Designing a minibinder against a DUF6314 protein

The target is a DUF6314 domain-containing protein from the Terrabacteria group.

Target sequence: MLLPTDLLGEWELRRTVDDRLAGQRGTVTGTTTLTSTGPDEVRWDEAGTMHFGGRATPVSRTLFVRRAPDDRWTVHFADGRVFHDWAWGERVDHPCTPDHYAGVLDGDAGHWTVRWEAHGPAKDYVLVSDLRRRSHAAD

Starting binder sequence: MKSKKKLHIFDEIDMLVVVVEGDDKELLEKLKELIEELIEKYDADGKPKVFFEKEEDNYSVILSFQVLSEIKNPVAEKVRKIFEEVQ

The predicted pose of the binder on its target:
């Protein structure tokens, strides 16, 4: 069972985006960084470049992973609202009627993945993020 | 002379990337302003990333922003309406 604190540091990010409804595929490459901002909070930053149809576009986002008094961790959007539980290797859900997002975080302290499936009346896509720890020798 | 314009919206869970392409620079600058004004209200960081690019006779405006999943669909629809109504 990995915790957010086991994943602190910089990660090489590669994400595959498969938008089945629009018939489009893309990738995101860049850096994911997990940083402790306090005893009960890990900041989860992504900064990268999205590639679709020969086009390159900068993208970024910030999430916060917070520990509750019962030692559970939850992932929050940048404005503080809850996104999903941190539940390593287990399916987590983010319902947003009429849409639904189902995710899995899995792997080890050197290499982990985040898979999301999104389904709704006007969306059907799969995101797979592959995160590999930056070389310790290069540090 | 016809003005060509295209809209692409790329959807991720808490992010949208809006791409507007066209051959009319003035039209694209107007669209950029209206869309940027809209998304500033909804960007979780309040600072959408905006990129303007020209290649030959074609222009592209790229706006990327973190938007909450609960309002993402309505925001995307507002972007589409701006794109459709201008010109």
């Amino acid at each position: 069972m990995l915790l957010p604190t086991d994943l602190l540091g910089e990660w090489e990010l590669r994400r595959t985006v498969d938008d089945r409804l629009a018939g489009q595929r893309g990738t995101v490459t860049g850096t994911t960084t997990l940083t402790s901002t306090g005893p009960d909070e890990v900041r989860w930053d992504e900064a990268g470049t999205m590639h679709f149809g020969g086009r390159a576009t900068p993208v970024s986002r910030t999430l916060f992973v917070r520990r509750a008094p019962d030692d559970r961790w939850t992932v929050h959007f940048a404005d503080g609202r809850v996104f999903h539980d941190w539940a390593w290797g287990e399916r987590v859900d983010h319902p947003c009627t009429p849409d639904h997002y189902a995710g899995v975080l899995d792997g080890d302290a050197g290499h982990w993945t985040v898979r999301w499936e999104a389904h709704g009346p006007a969306k059907d896509y799969v995101l797979v993020s592959d995160l590999r720890r930056r070389s310790h020798a290069a540090d | 002379m016809k003005s060509k314009k295209k809209l692409h919206i790329f959807d991720e869970i808490d992010m949208l990337v809006v791409v507007v392409e066209g051959d009319d620079k003035e039209l694209l600058e107007k669209l950029k302003e209206l869309i940027e004004e809209l998304i500033e209200k909804y960007d979780a960081d309040g600072k959408p990333k905006v990129f303007f690019e020209k290649e030959e006779d074609n222009y592209s405006v790229i706006l990327s922003f973190q938007v909450l999943s609960e309002i993402k669909n309505p925001v995307a629809e507002k972007v589409r309406k701006i794109f459709e109504e201008v010109q």

Binding was never measured; every structure and outcome here is a computed prediction.

1. What follows from changing the binder's glutamate 21 to alanine? The variant performs about as well in silico as the starting design. On strand 2, Glu21 forms a salt bridge with target Arg55, which alanine scarcely reaches, so that bridge appears dispensable. The starting design remains the parent sequence, the best so far and the basis for the next edit.

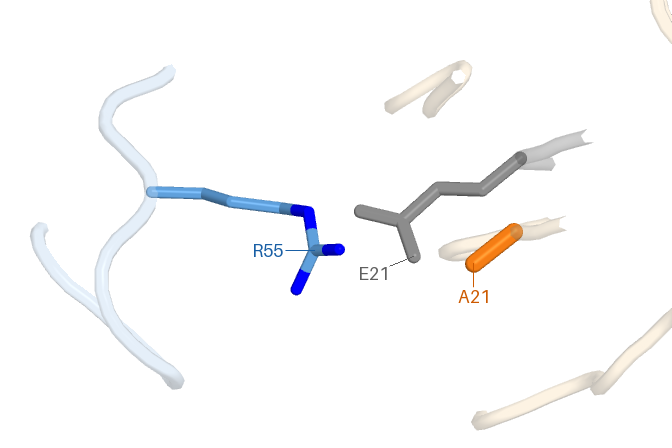
Glutamate 21 to alanine beside target Arg55, with the old side chain gray, the new one orange and the target blue. Dashes in these pictures mark polar contacts in a single prediction; the text goes by what most predictions agree on, which may be fewer bonds.

2. Does changing asparagine 73 to glutamine matter? It is expected to make little difference. Asn73, in helix 2, hydrogen-bonds to target Asp99 and Lys123. The longer glutamine finds no lasting partner, suggesting that these bonds contribute little. Asn73 stays.

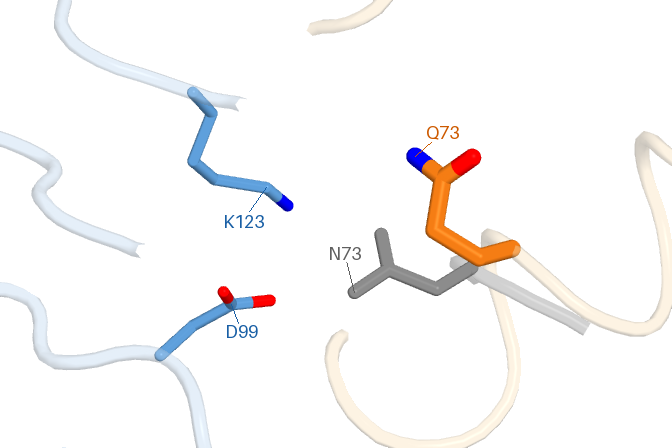
Asparagine 73 to glutamine, with target Asp99 and Lys123.

3. How does aspartate 11 to glutamate fare? It outperforms the parent sequence by a wide margin in silico and is carried forward. Either acid on strand 1 forms a salt bridge with target Lys123 and both packs against and hydrogen-bonds to target Tyr125. Glutamate also packs against Lys123, so its extra methylene probably improves the fit. Elsewhere, the binder's Glu12 backbone gains a hydrogen bond to Tyr125, and binder Val17 and Val19 meet target Phe52.

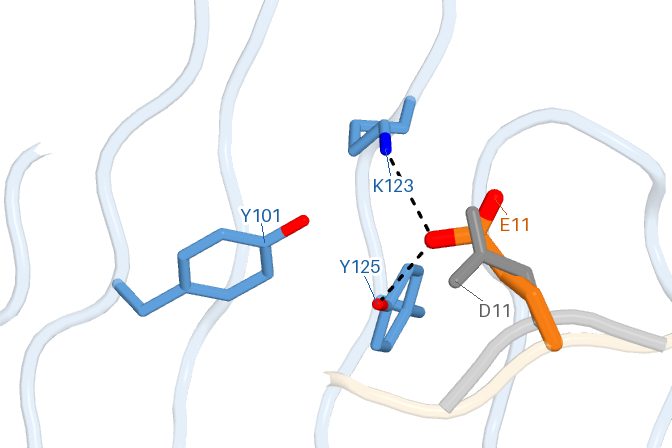
Aspartate 11 to glutamate, with target Tyr101, Lys123 and Tyr125.

4. What comes of combining isoleucine 13 to serine, aspartate 14 to glutamate and glutamate 21 to arginine? These edits are expected to hurt greatly and are dropped. In the parent sequence, loop residue Ile13 nestles among target Phe83, Tyr101, Trp116 and Leu127, while binder Asp14 and Glu21 pair with target Arg61 and Arg55, respectively. The variant cannot be placed reliably on the target, so its contacts are unknown. A small polar serine would plausibly leave the hydrophobic pocket unfilled, though the other edits may contribute.

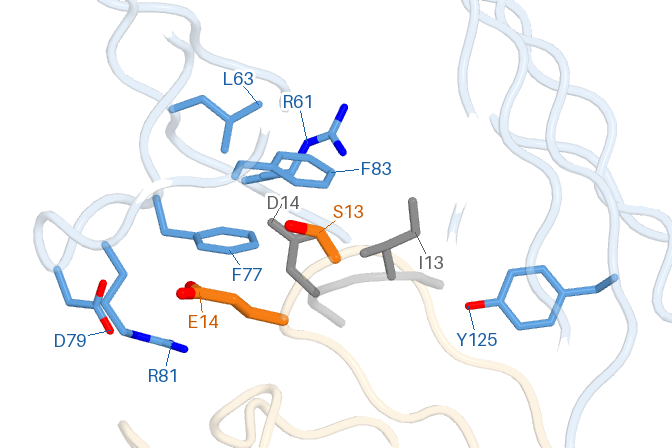
Isoleucine 13 to serine and aspartate 14 to glutamate, with target Arg61, Phe77 and Phe83.

5. What about valine 17 to methionine, lysine 49 to aspartate and leucine 68 to tyrosine? The variant underperforms in silico, and the parent sequence stands. Binder Met17, on strand 2, adds contact with target Thr57, and loop residue Tyr68 adds a hydrogen bond to target Asp79. However, Asp49 on strand 3 loses lysine's hydrogen bond to target Ser60, and binder Val19 and Ser64 lose contacts too. These losses may outweigh the gains.

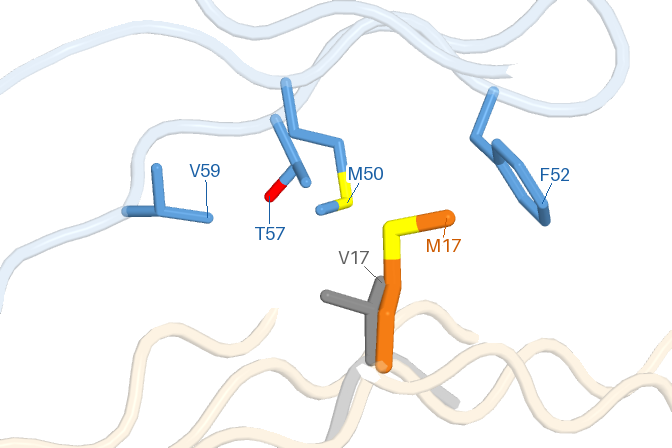
Valine 17 to methionine, with target Met50, Phe52, Thr57 and Val59.

6. What does phenylalanine 10 to tyrosine do? In silico, it comes out roughly level with the parent sequence and is not kept. The strand 1 ring still rests on target Met50 but trades target Val17 for Phe52, and its new hydroxyl finds no hydrogen bond on the target. The binder's Glu12 backbone bond and Phe52 contacts gained in variant 3 disappear without evident net cost.

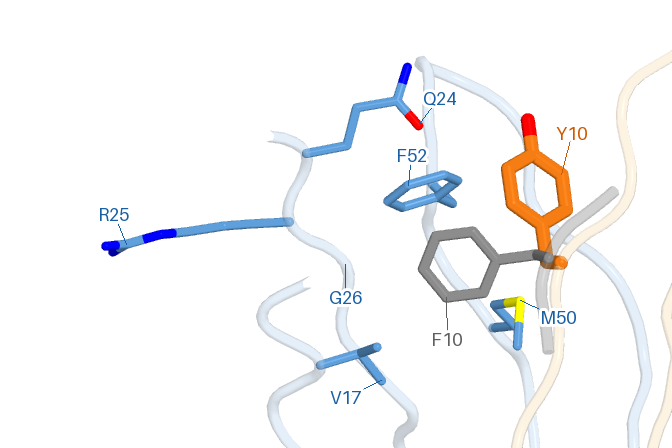
Phenylalanine 10 to tyrosine, with target Val17, Met50 and Phe52.

7. How does the binder respond to phenylalanine 10 to methionine, glutamate 11 to aspartate and aspartate 45 to asparagine? The combination is expected to hurt and is set aside. Met10 adds contacts with target Gln24 and Phe52, while loop position 45 hardly engages the target in either form. Asp11 gives up packing against target Lys123, and this reversal of variant 3 is the likeliest cause.

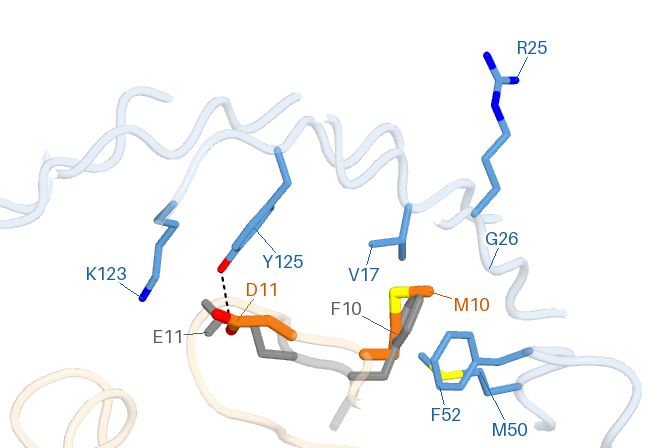
Phenylalanine 10 to methionine and glutamate 11 to aspartate, with target Met50, Phe52, Lys123 and Tyr125.

8. What results from phenylalanine 10 to methionine, serine 64 to threonine and leucine 68 to histidine? This variant outperforms the parent sequence in silico and replaces it. Flexible Met10 keeps target Val17 and Met50 while reaching Gln24 and Phe52. On strand 4, Thr64 hydrogen-bonds to target Thr57, whereas serine bonded to the backbone of target Pro58. His68 exchanges packing on target Asp79 for a hydrogen bond to target Arg81. Any of these could contribute, since none is tested alone.

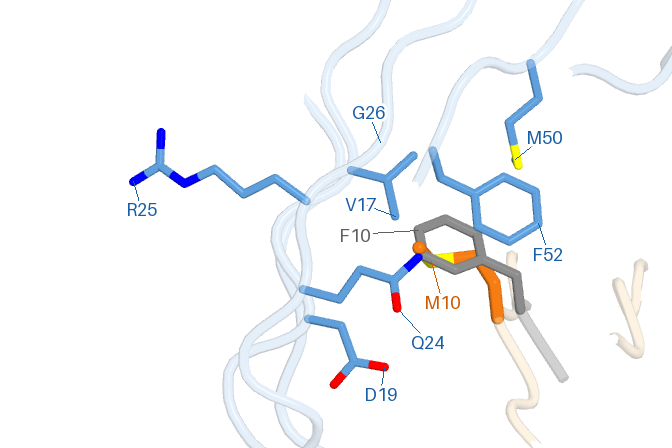
Phenylalanine 10 to methionine, with target Val17, Gln24, Met50 and Phe52.

9. Where do glutamate 11 to arginine, methionine 15 to leucine and lysine 72 to asparagine lead? Together they underperform in silico and are discarded. Arg11 pairs with target Asp19, abandoning the salt bridge to target Lys123 and the hydrogen bond to Tyr125. In helix 2, Asn72 bonds to Lys123 instead of target Tyr101 and Tyr125, while Leu15 preserves contact with target Val59. Given the sensitivity of position 11, its charge reversal is a reasonable suspect.

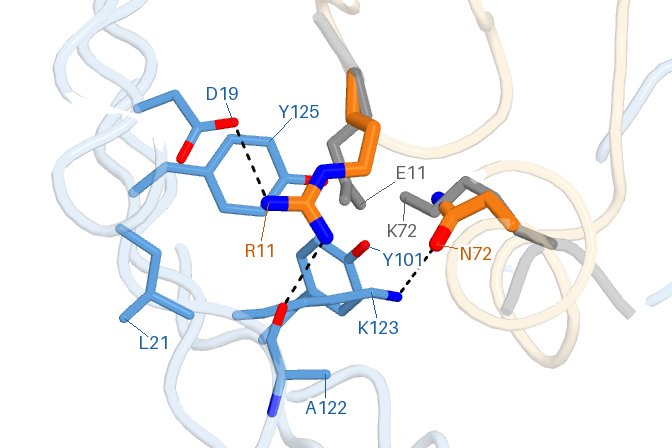
Glutamate 11 to arginine and lysine 72 to asparagine, with target Asp19, Tyr101, Lys123 and Tyr125.

10. What is the effect of glutamate 21 to tyrosine, serine 60 to glutamine and asparagine 73 to aspartate? They are expected to hurt, so none is retained. Tyr21 forfeits the salt bridge to target Arg55, although Gln60 on strand 4 hydrogen-bonds to that arginine. Asp73 pairs with target Lys123 but sits close to negatively charged target Asp99. Since losing the original contacts at positions 21 and 73 separately costs little, this new repulsion may matter more.

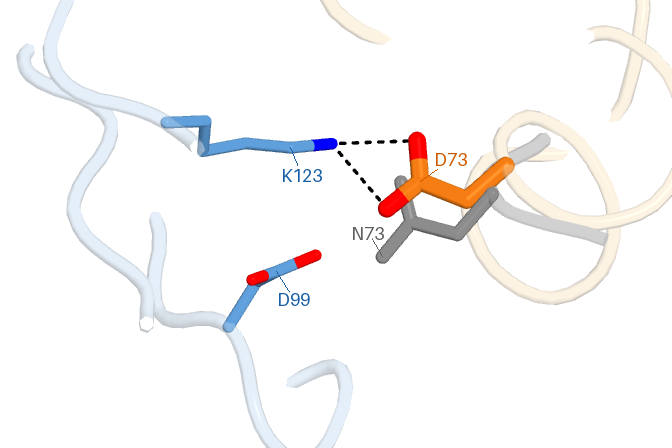
Asparagine 73 to aspartate, with target Asp99 and Lys123.

11. How do glutamate 12 to lysine, threonine 64 to glutamine and lysine 72 to glutamate fare together? The variant underperforms severely in silico, leaving the parent sequence in place. On strand 1, Glu12 forms a salt bridge with target Arg15 and packs against target Met50 and Leu127. Lys12 loses these contacts and puts positive charge beside Arg15, probably a poor trade despite a new bridge to target Glu46. Gln64 shifts from target Thr57 to Pro58 and Val59, and Glu72 pairs with target Lys123, so the cause is not isolated.

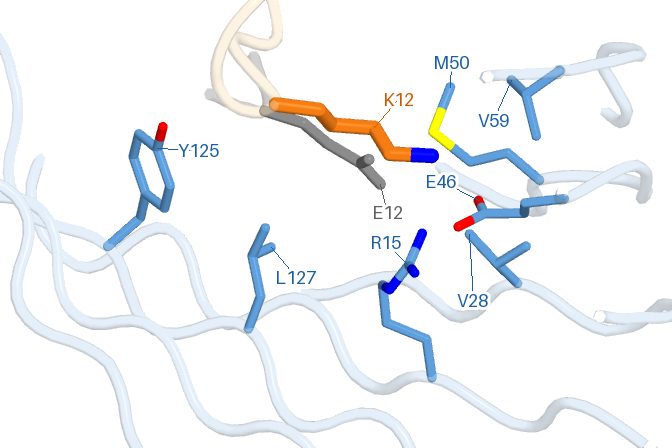
Glutamate 12 to lysine, with target Arg15, Glu46, Met50 and Leu127.

12. What happens with glutamate 11 to alanine, glutamate 12 to aspartate and lysine 49 to arginine? This set is expected to hurt badly and is not adopted. Ala11 still touches target Tyr125 but cannot make glutamate's polar bonds. Asp12 keeps the bridge to target Arg15 yet no longer reaches target Met50. Shortening both side chains likely costs more than Arg49 recovers by hydrogen-bonding to target Ser60.

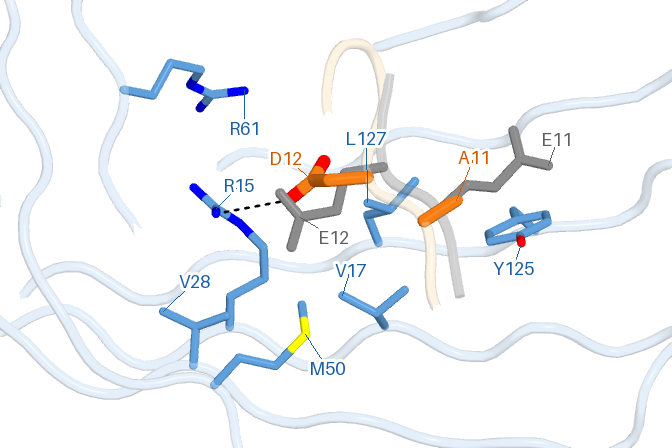
Glutamate 11 to alanine and glutamate 12 to aspartate, with target Arg15, Met50, Tyr125 and Leu127.

13. Does methionine 15 to glutamine alter the prediction? Performance in silico is essentially unchanged, and Met15 stays. Both side chains lie against target Val59 from strand 2, suggesting that this contact tolerates a polar residue of similar length.

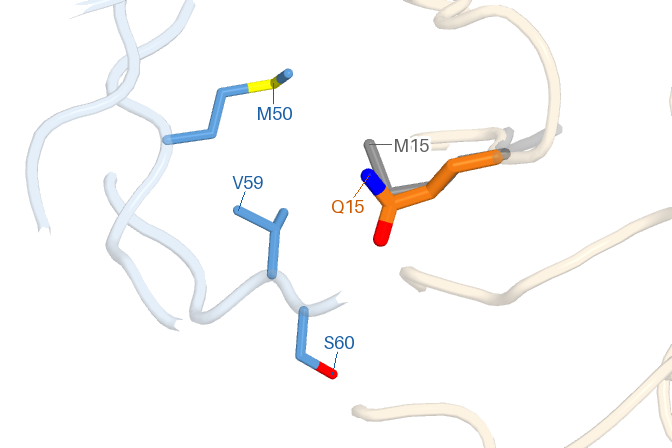
Methionine 15 to glutamine, with target Met50, Val59 and Ser60.

14. What about glutamate 70 to serine? It is expected neither to help nor to hurt, and the parent sequence is kept. Loop residue Glu70 forms a salt bridge with target Arg81 and rests against target Cys96, whereas serine only grazes them. The bridge may barely repay the cost of removing water from its charges.

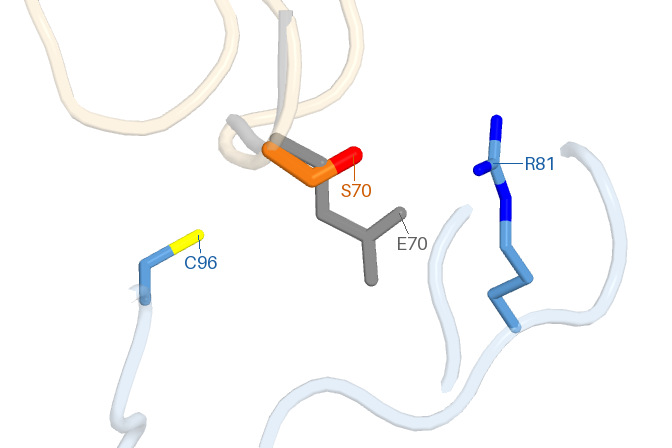
Glutamate 70 to serine, with target Arg81 and Cys96.

15. What comes of histidine 8 to methionine, lysine 47 to phenylalanine and serine 60 to alanine? These edits are expected to help, and all enter the parent sequence. Met8 on strand 1 settles against target Phe52, and Ala60 against target Arg55, where their predecessors made only glancing contact. The binder's Ile9 backbone also gains a hydrogen bond to target Gln24. Closer nonpolar packing is a plausible explanation, though no edit can be credited alone. Loop position 47 has no persistent target contact before or after, so contacts cannot explain any part it plays.

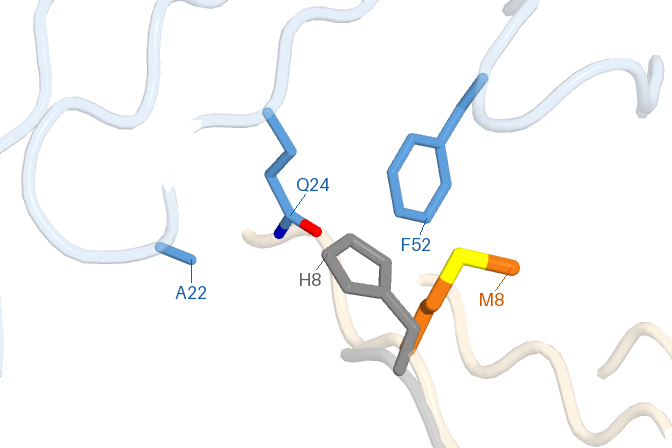
Histidine 8 to methionine, with target Ala22, Gln24 and Phe52.

16. How does glutamate 12 to methionine compare? It underperforms the parent sequence in silico, so Glu12 remains. Methionine fits against target Val17, Val28, Met50 and Leu127 but loses the salt bridge to target Arg15 and its backbone hydrogen bond to target Tyr125. Together with variants 11 and 12, this suggests that the site favors both length and negative charge.

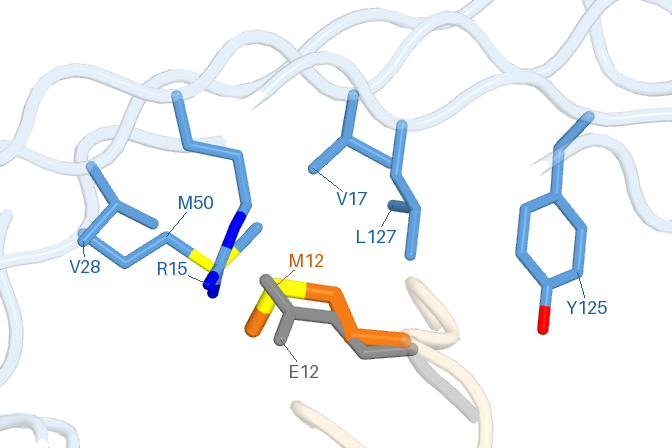
Glutamate 12 to methionine, with target Arg15, Val17, Val28, Met50 and Leu127.

The best design overall is variant 15, which also carries the edits of variants 3 and 8 and far outperforms the starting design in silico. Its interface is predicted with confidence.

Final binder sequence: MKSKKKLMIMEEIDMLVVVVEGDDKELLEKLKELIEELIEKYDADGFPKVFFEKEEDNYAVILTFQVHSEIKNPVAEKVRKIFEEVQ

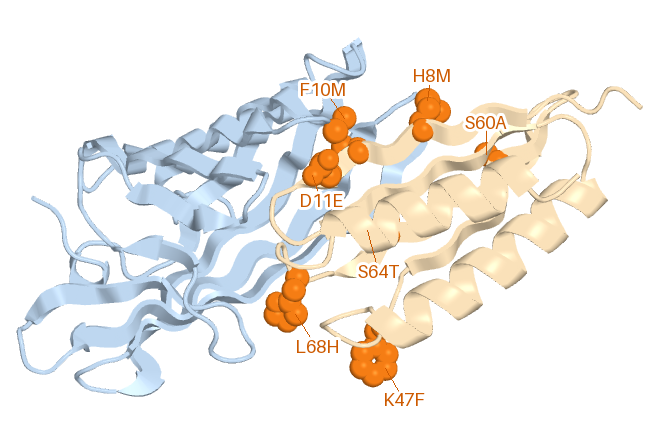
The final complex, with the target pale blue, the binder pale orange and side chains that differ from the start as orange spheres.

The predictions favor an interface built around the binder's first strand and the following loop. Glutamate suits position 11, beside target Lys123 and Tyr125, and position 12, where it combines nonpolar packing with a bridge to target Arg15. Hydrophobic Ile13 occupies the target's largely aromatic pocket and Asp14 pairs with target Arg61, although their importance is inferred only from a combined variant.

Around this core, the favored combinations place methionines at binder positions 8 and 10 against target Phe52, a small alanine at 60, and hydrogen-bonding threonine and histidine at 64 and 68. Binder positions 15, 21, 70 and 73 each tolerate the single edit tried. The predictions argue against shortening Glu11 or Glu12, or removing or reversing their charge, and more tentatively against a small polar residue at 13 or an acid at 73 beside target Asp99.